The target is a NusG-like N-terminal domain-containing protein from an Acidobacteriota bacterium.

Target sequence: MLVDLSIARRVWAVLASKPRKEQPALVFLGEEGFEAYCPRVKNRYTGSSPQPLFPGYLFVLLSPQVELAKVRYFPWILKPLIFGGQLACVEPVLIERWRSREGGRGYLRPEAPPPFQVGQRVRFQAGVFAGMEGTVLEAMPSKDRVRLLLEYLGGTFAVEADRFVLQ

Starting minibinder: MKDIFEIVFEVFKEIGFDEKHNPYPESWFELFLLIFLSKVKGYTEEEKKEALKIFKKDIIEYIKENKEYFKEIFKS

Backbone model:
């Protein structure tokens, strides 16, 4: 049987790991020849150790029709993230931007900008949210995170964002 | 109409989330939004609005189907 090369196209799929087993899962995925990524941030809970930006989740570059069935049986992998019958994916440019911000450290911690104030209007300067605006709900400068009310498509969202992509 | 984050936050509260004891629940909301933005790349604004309605339902269903998983993550 010939495999259609368009079916072999790879995407950055979102997978759930066993909680707190993101790193062992990444190691196993790498040993099996998969590119995988789990972004980490150092100041998420004011702790000194880097922690997953999205606890329990990681990203794997794979072909959904050819490789997903195999990957979902790997150690530490619980299941792919599926919404409405469709595999959850993220754009490759997001992965590239996170990796570039790690600066050789293996985790995200850019230089600190001035602290934001509650109620301040801010705009995303970079990333997939670039150009969107929001209102600061809580500034957590020791964690390099800002909780804000983001406005998008006529709705509002409470999101936590890296303060270094805001102005 | 409640926005997506209000609905999702209420579901998390039903499964034992306490914002005071876990101050960073929003990372999963950010992840869900990033997934949505990837899904609707190239859509018109009207198509994005319609897709968001469907996506809100899908996220709520996902969280309810996986409540024990989120409870385990929230413990840490």
């Amino acid at each position: 049987m010939l495999v259609d090369l368009s079916i072999a196209r790879r995407v950055w799929a979102v997978l759930a790991s066993k909680p707190r087993k993101e790193q062992p899962a990444l190691v196993f995925l790498g040993e099996e020849g998969f590119e995988a990524y789990c972004p980490r941030v150092k100041n998420r809970y004011t702790g000194s150790s880097p922690q997953p930006l999205f606890p329990g989740y990681l990203f794997v570059l794979l072909s959904p029709q050819v490789e997903l069935a195999k990957v979902r049986y790997f150690p530490w992998i619980l299941k792919p993230l599926i919404f409405g019958g469709q595999l959850a994916c993220v754009e490759p440019v997001l992965i590239e931007r996170w990796r570039s911000r790690e600066g050789g450290r293996g985790y995200l911690r850019p230089e600190a900008p001035p602290p934001f104030q509650v109620g301040q209007r801010v705009r995303f300067q970079a990333g997939v949210f670039a150009g969107m605006e929001g209102t600061v709900l809580e500034a957590m400068p020791s964690k390099d995170r800002v909780r804000l009310l983001l406005e998008y498509l006529g709705g509002t969202f409470a999101v936590e964002a890296d303060r270094f992509v805001l102005q | 109409m409640k926005d997506i984050f209000e609905i999702v936050f209420e579901v998390f509260k039903e499964i034992g989330f306490d914002e005071k004891h876990n101050p960073y629940p929003e990372s999963w909301f950010e992840l869900f939004l990033l997934i949505f933005l990837s899904k609707v790349k190239g859509y018109t604004e009207e198509e994005k609005k319609e897709a968001l309605k469907i996506f809100k339902k899908d996220i709520i269903e996902y969280i309810k189907e996986n409540k024990e998983y989120f409870k385990e993550i929230f413990k840490s």

Every structure and effect described here is a computed prediction, not a measurement.

## Trial 1: I7V+P23Y+Y24R

Assessed against the target, I7V+P23Y+Y24R is predicted to bind more strongly than the starting design, and becomes the reference on which the next trial builds. In the binder's loop, Pro23 only grazes target Tyr45 and Lys143, whereas Tyr23 packs against target Pro55, a good partner for an aromatic ring. Arg24 gives up Tyr24's contacts with target Lys143 and Glu160, and position 7 has no steady contact either way. Tyr23 is the likeliest contributor, though it is not tested alone.

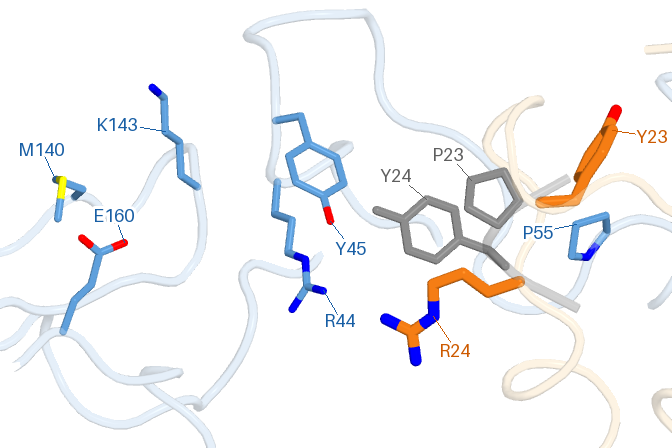
P23Y and Y24R, with old side chains gray, new ones orange, and target residues including Tyr45, Pro55, Lys143 and Glu160 blue. The close-ups each come from a single predicted structure, whose polar contacts are dashed; the description keeps to bonds found in a majority of the models.

## Trial 2: Y23R+F32N+D58P

As for Y23R+F32N+D58P, predicted binding is far looser, and the reference stays. The variant cannot be placed reliably, so only the old contacts guide us: binder Tyr23 lies against target Pro55, and binder Phe32 and Asp58 against target Phe83. Two rings give way to polar side chains while a proline enters helix 3, and any of these could hurt.

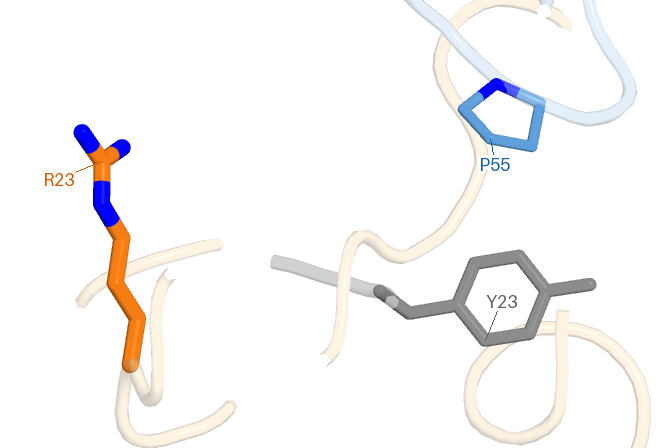
Y23R laid onto the reference pose, with target Pro55.

## Trial 3: R24L+L31F+K41R

Swap in R24L+L31F+K41R and the binder ends up weaker in the prediction, so none is kept. Binder Leu31 sits among target Phe54, Tyr57 and Phe59; the larger Phe31 leaves Phe59 and reaches target Val14 and Leu81. The pose shifts, costing the binder both Tyr23's packing on target Pro55 and Trp28's hydrogen bond to that proline's backbone. Position 24 still lacks a steady contact and Arg41 preserves the salt bridge to target Glu91, so I suspect the bulk at 31.

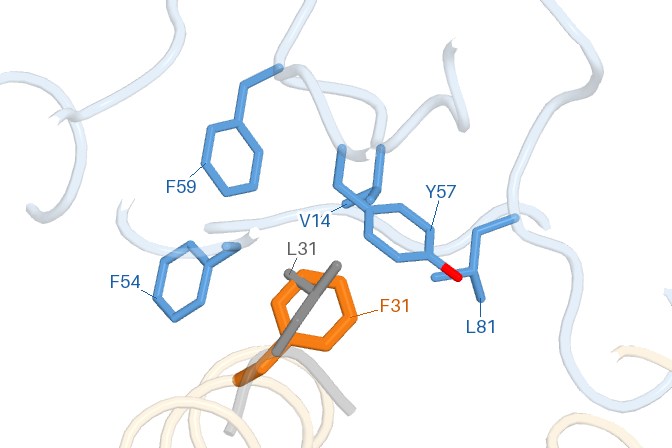
L31F with target Val14, Phe54, Tyr57, Phe59 and Leu81.

## Trial 4: Y23H+Y62F+F70M

The way I see it, Y23H+Y62F+F70M is a large loss for predicted binding. Binder Phe62 still rests on target Leu81 and Phe83, but lacks the hydroxyl that bonds to target Tyr57. Binder His23 lets go of target Pro55, and binder Met70 loses a faint touch on Tyr57. The bond from binder Trp28 to Pro55 also disappears again, leaving several possible causes.

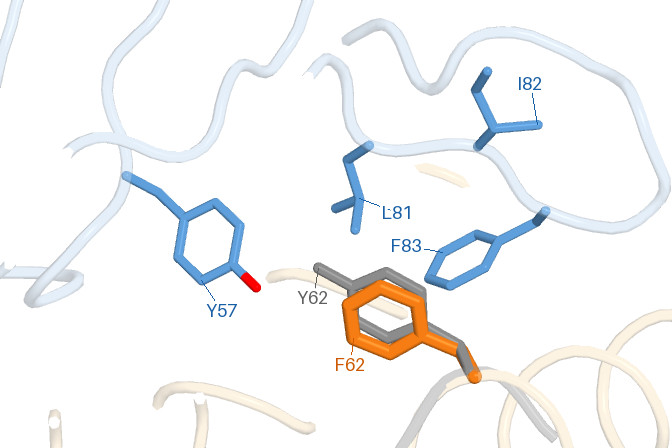
Y62F with target Tyr57, Leu81 and Phe83, the reference laid onto the new pose.

## Trial 5: W28N+K39R+Y69T

The W28N+K39R+Y69T variant is predicted to bind far less strongly than the reference, with no dependable pose. In the reference, binder Trp28 covers target Pro55 and Tyr57, while binder Tyr69 nestles among target Ala16, Pro19, Gly56, Tyr57 and Leu78. Both also hydrogen-bond to target backbone, a double role that short polar side chains probably cannot fill. Binder Lys39 merely brushes target Gln86 and is a less likely cause.

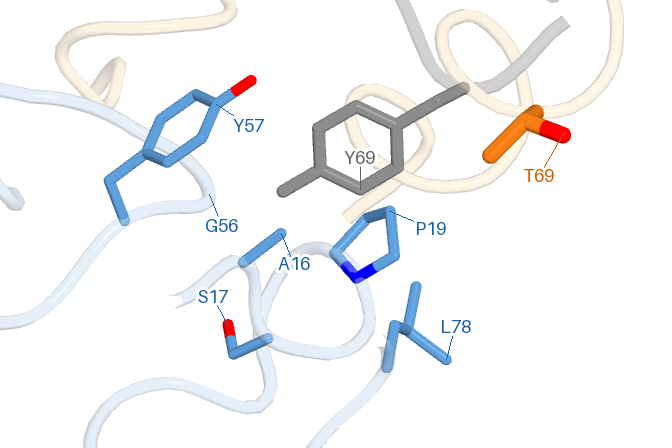
Y69T laid onto the reference pose, with target Ser17, Pro19, Gly56, Tyr57 and Leu78.

## Trial 6: K39L+E72A+S76G

With K39L+E72A+S76G, modelled binding is about the same as for the reference, which is retained. Binder Ala72 loses the salt bridge to target Arg20, yet keeps its own backbone's hydrogen bond to that residue and its packing on target Pro19. Positions 39 and 76 still just skim target Gln86 and Arg20, respectively. The salt bridge looks dispensable, unless the other substitutions mask its loss.

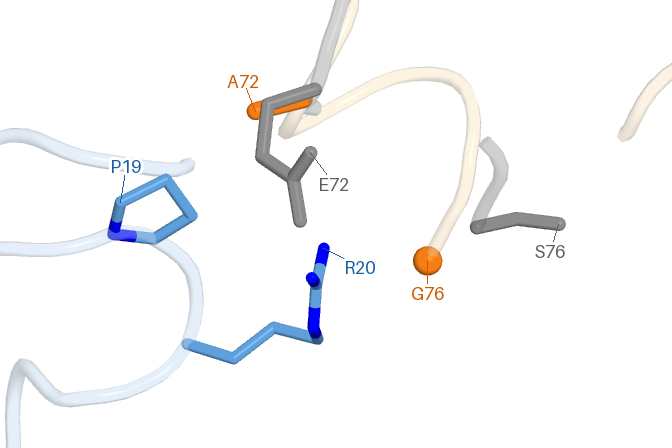
E72A and S76G with target Pro19 and Arg20, the reference laid onto the new pose.

## Trial 7: L31G+I35Y+F55M

Put in L31G+I35Y+F55M and the prediction is a far weaker binder with no settled placement. Glycine removes the side chain that binder Leu31 sets among the target's aromatic rings. Tyrosine may crowd the spot where binder Ile35 meets target Val14, Leu81, Phe83 and Ala88, and binder Met55 replaces a ring that lies against Phe83. Disrupted hydrophobic packing is my reading, though the three effects cannot be separated.

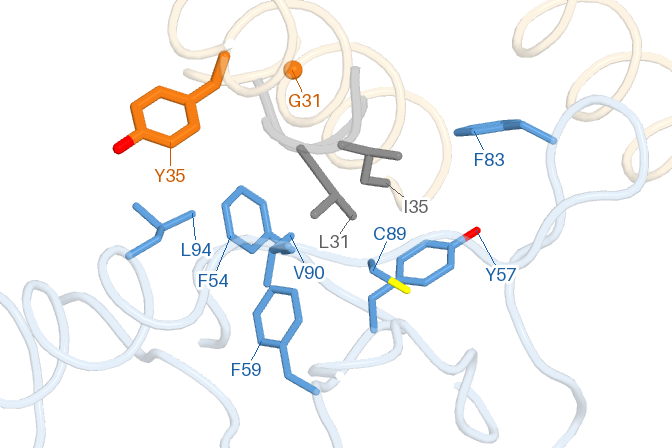
L31G and I35Y laid onto the reference pose, with target Phe54, Tyr57, Phe59 and Phe83.

## Trial 8: S38P+F55Y+E72R

I read S38P+F55Y+E72R as a heavy loss for computed binding, and no trustworthy pose emerges. Binder Ser38 sits against target Val90 and hydrogen-bonds to target Glu91; proline removes its hydroxyl and may distort helix 2. Binder Tyr55 would bring a polar group near target Phe83, and binder Arg72 would turn the salt bridge with target Arg20 into a meeting of like charges.

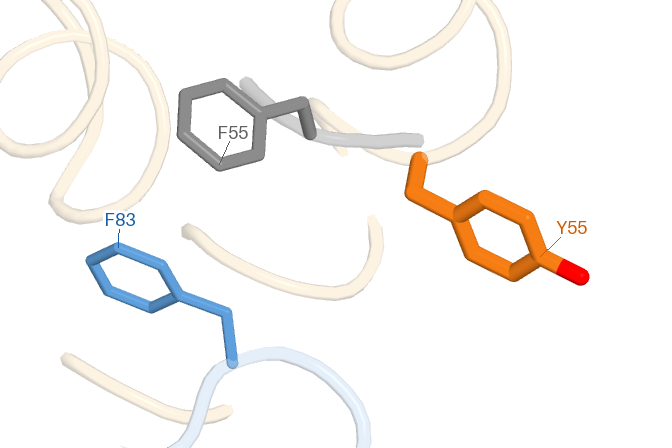
F55Y laid onto the reference pose, with target Phe83.

## Trial 9: S27T+L34F+S76R

The S27T+L34F+S76R variant is expected to bind much less strongly, and its position on the target is uncertain. Binder Leu34 fits against Leu94 and Trp98 of a target helix, where a rigid phenyl ring may be too large. Binder Ser27 hydrogen-bonds to the backbone of target Leu53, which a branched threonine might disturb. Binder Arg76 could also repel target Arg20.

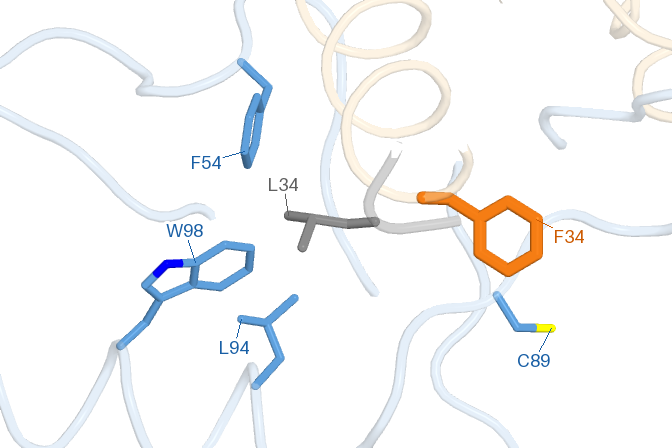
L34F laid onto the reference pose, with target Phe54, Cys89, Leu94 and Trp98.

## Trial 10: S27K+L34F+F55L

For S27K+L34F+F55L, predicted binding is far looser, again without a credible pose. Binder Lys27 replaces the serine that bonds to target Leu53, and binder Leu55 offers target Phe83 less surface. The substitution shared with the previous trial is L34F, which strengthens the suspicion of crowding at target Leu94 and Trp98 without proving it.

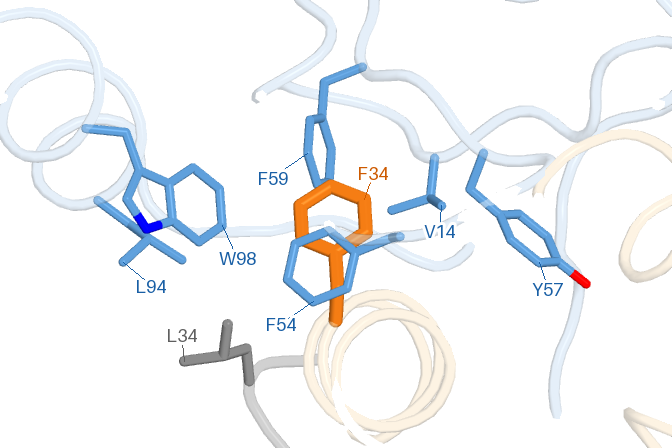
L34F laid onto the reference pose, with target Val14, Phe54, Phe59, Leu94 and Trp98.

## Trial 11: Y69T

Swap in Y69T alone and the modelled binder ends up far weaker. Binder Tyr69 fills a niche lined by target Ala16, Pro19, Gly56, Tyr57 and Leu78, and hydrogen-bonds to the target backbone at Ser17 and Gly56. Threonine manages only a glancing contact with Leu78. It has a hydroxyl too, but apparently needs the ring's reach and surface. This substitution could by itself account for trial 5.

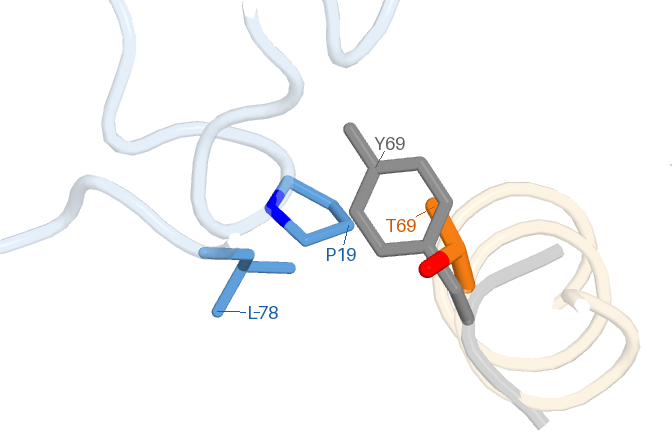
Y69T with target Pro19 and Leu78, the reference laid onto the new pose.

## Trial 12: W28N+Y69T+S76M

To my eye, W28N+Y69T+S76M is a large loss for predicted binding. Y69T is already costly, and binder Met76, replacing a serine that hardly reaches target Arg20, brings no rescue. Y69T alone still yields a pose, whereas both variants that add W28N do not. That suggests binder Trp28's hold on target Pro55 and Tyr57 matters too, although each variant carries a third substitution.

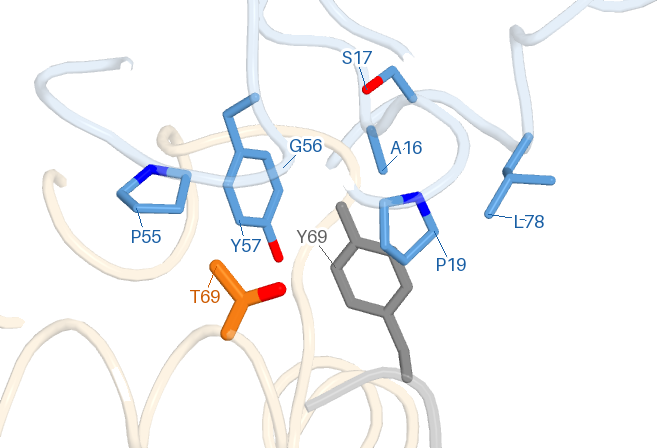
Y69T laid onto the reference pose, with target Ser17, Pro19, Pro55, Gly56 and Tyr57.

## Trial 13: S27Q

The S27Q variant is predicted to bind more strongly, and becomes the reference. Like the serine, binder Gln27 in helix 2 hydrogen-bonds to the backbone of target Leu53. The gain belongs to this one substitution, but the contacts do not explain it. Perhaps the longer side chain makes the same bond with better geometry.

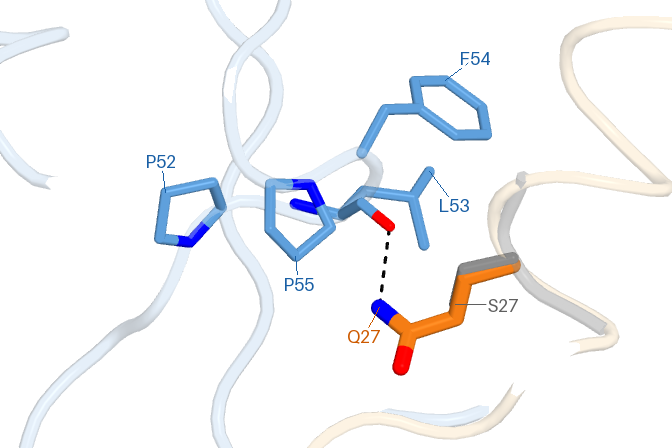
S27Q with target Pro52, Leu53, Phe54 and Pro55.

## Trial 14: Q27W+I35D+K39H

Turning to Q27W+I35D+K39H, computed binding is far looser than for the new reference, and the pose is unresolved. Binder Asp35 would bury a charge where isoleucine meets target Val14, Phe83 and Ala88, none of which can compensate it. Binder Trp27 also replaces the glutamine just gained with a bulky ring. Either seems a likelier cause than His39, at a position only fleetingly near target Gln86.

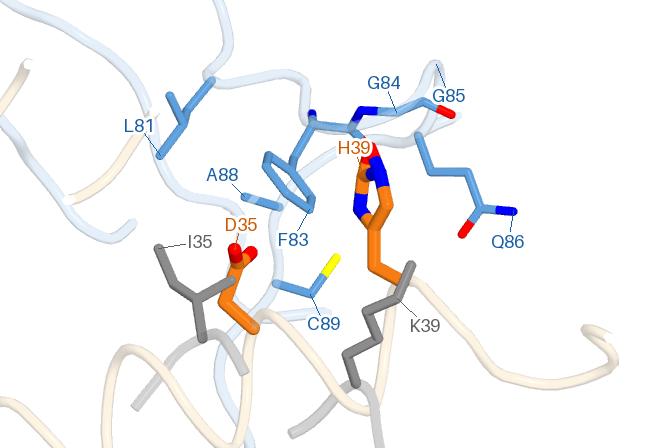
I35D and K39H with target Leu81, Phe83, Gln86 and Ala88.

## Trial 15: Y23N+L31I+F32M

Bring in Y23N+L31I+F32M and the binder comes out far weaker in the prediction. Binder Ile31 and Met32 keep their predecessors' aromatic partners, but Asn23 loses target Pro55. Binder Trp28 also leaves Pro55, both packing and backbone bond, and hydrogen-bonds to target Tyr57 instead, while binder Tyr62 stops packing against Tyr57. A new bond from binder Lys39 to target Gln86 does not make up the difference. As in trials 3 and 4, the decline accompanies a loosened grip on Pro55.

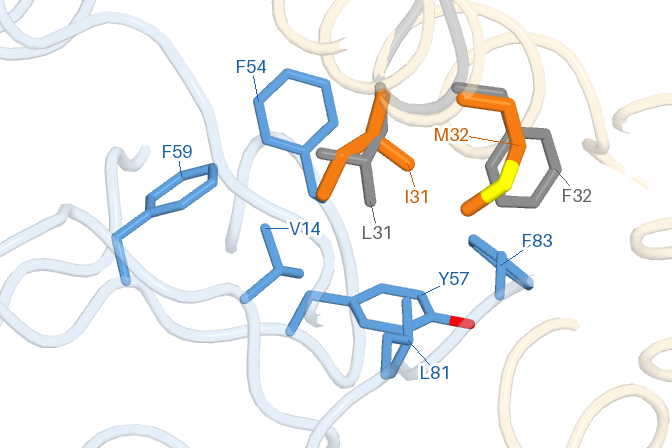
L31I and F32M with target Phe54, Tyr57, Phe59 and Phe83.

## Trial 16: N22Y+K39M+S76Q

The way I see it, N22Y+K39M+S76Q is a gain for predicted binding, and all three are kept. In the binder's loop, Asn22 has no steady partner, whereas Tyr22 lies against target Gln51. Binder Met39 and Gln76 remain marginal at target Gln86 and Arg20. Elsewhere, binder Gln27 adds a hydrogen bond to the backbone of target Pro52, and binder Glu30 gains packing on target Val128. Tyr22 plausibly helps seat this region, but cannot be given sole credit.

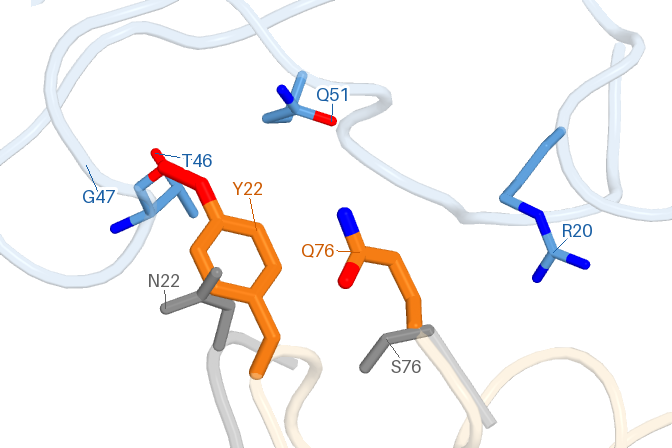
N22Y and S76Q with target Arg20, Thr46, Gly47 and Gln51, the earlier binder laid onto the new pose.

## What the predictions favor

The best design carries I7V+N22Y+P23Y+Y24R+S27Q+K39M+S76Q. It is predicted to bind far better than the start, with a confidently modelled interface.

Final sequence: MKDIFEVVFEVFKEIGFDEKHYYRPEQWFELFLLIFLSMVKGYTEEEKKEALKIFKKDIIEYIKENKEYFKEIFKQ

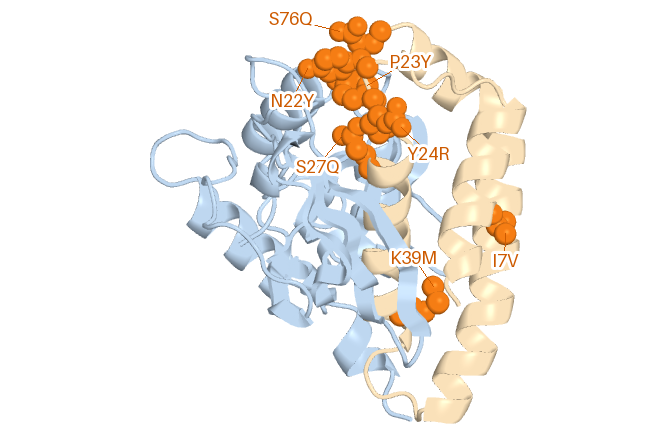
The final complex, with the target pale blue, the binder pale orange and side chains that differ from the start as orange spheres.

The predictions favor a hydrophobic core of aliphatic side chains on binder helix 2: Leu31 among target Phe54, Tyr57 and Phe59, Leu34 against target Leu94 and Trp98, and Ile35 against target Val14, Phe83 and Ala88. Binder Phe32, Phe55 and Tyr62 add rings around Phe83. These preferences are inferred from combined substitutions.

The firmest evidence concerns side chains that reach the target's backbone: tyrosine at binder position 69 for target Ser17 and Gly56, and glutamine at 27 for target Pro52 and Leu53. The better designs also keep binder Trp28 and Tyr23 on target Pro55, and the best adds Tyr22 beside them. Binder positions 39 and 76 appear more forgiving, as does removing the charge at 72.

Above all, the predictions argue against trading binder Tyr69 for a short side chain. More tentatively, they disfavor reshaping the binder's leucines at 31 and 34, adding charge or bulk at 35, putting proline into the contacting helices, and loosening the hold on target Pro55.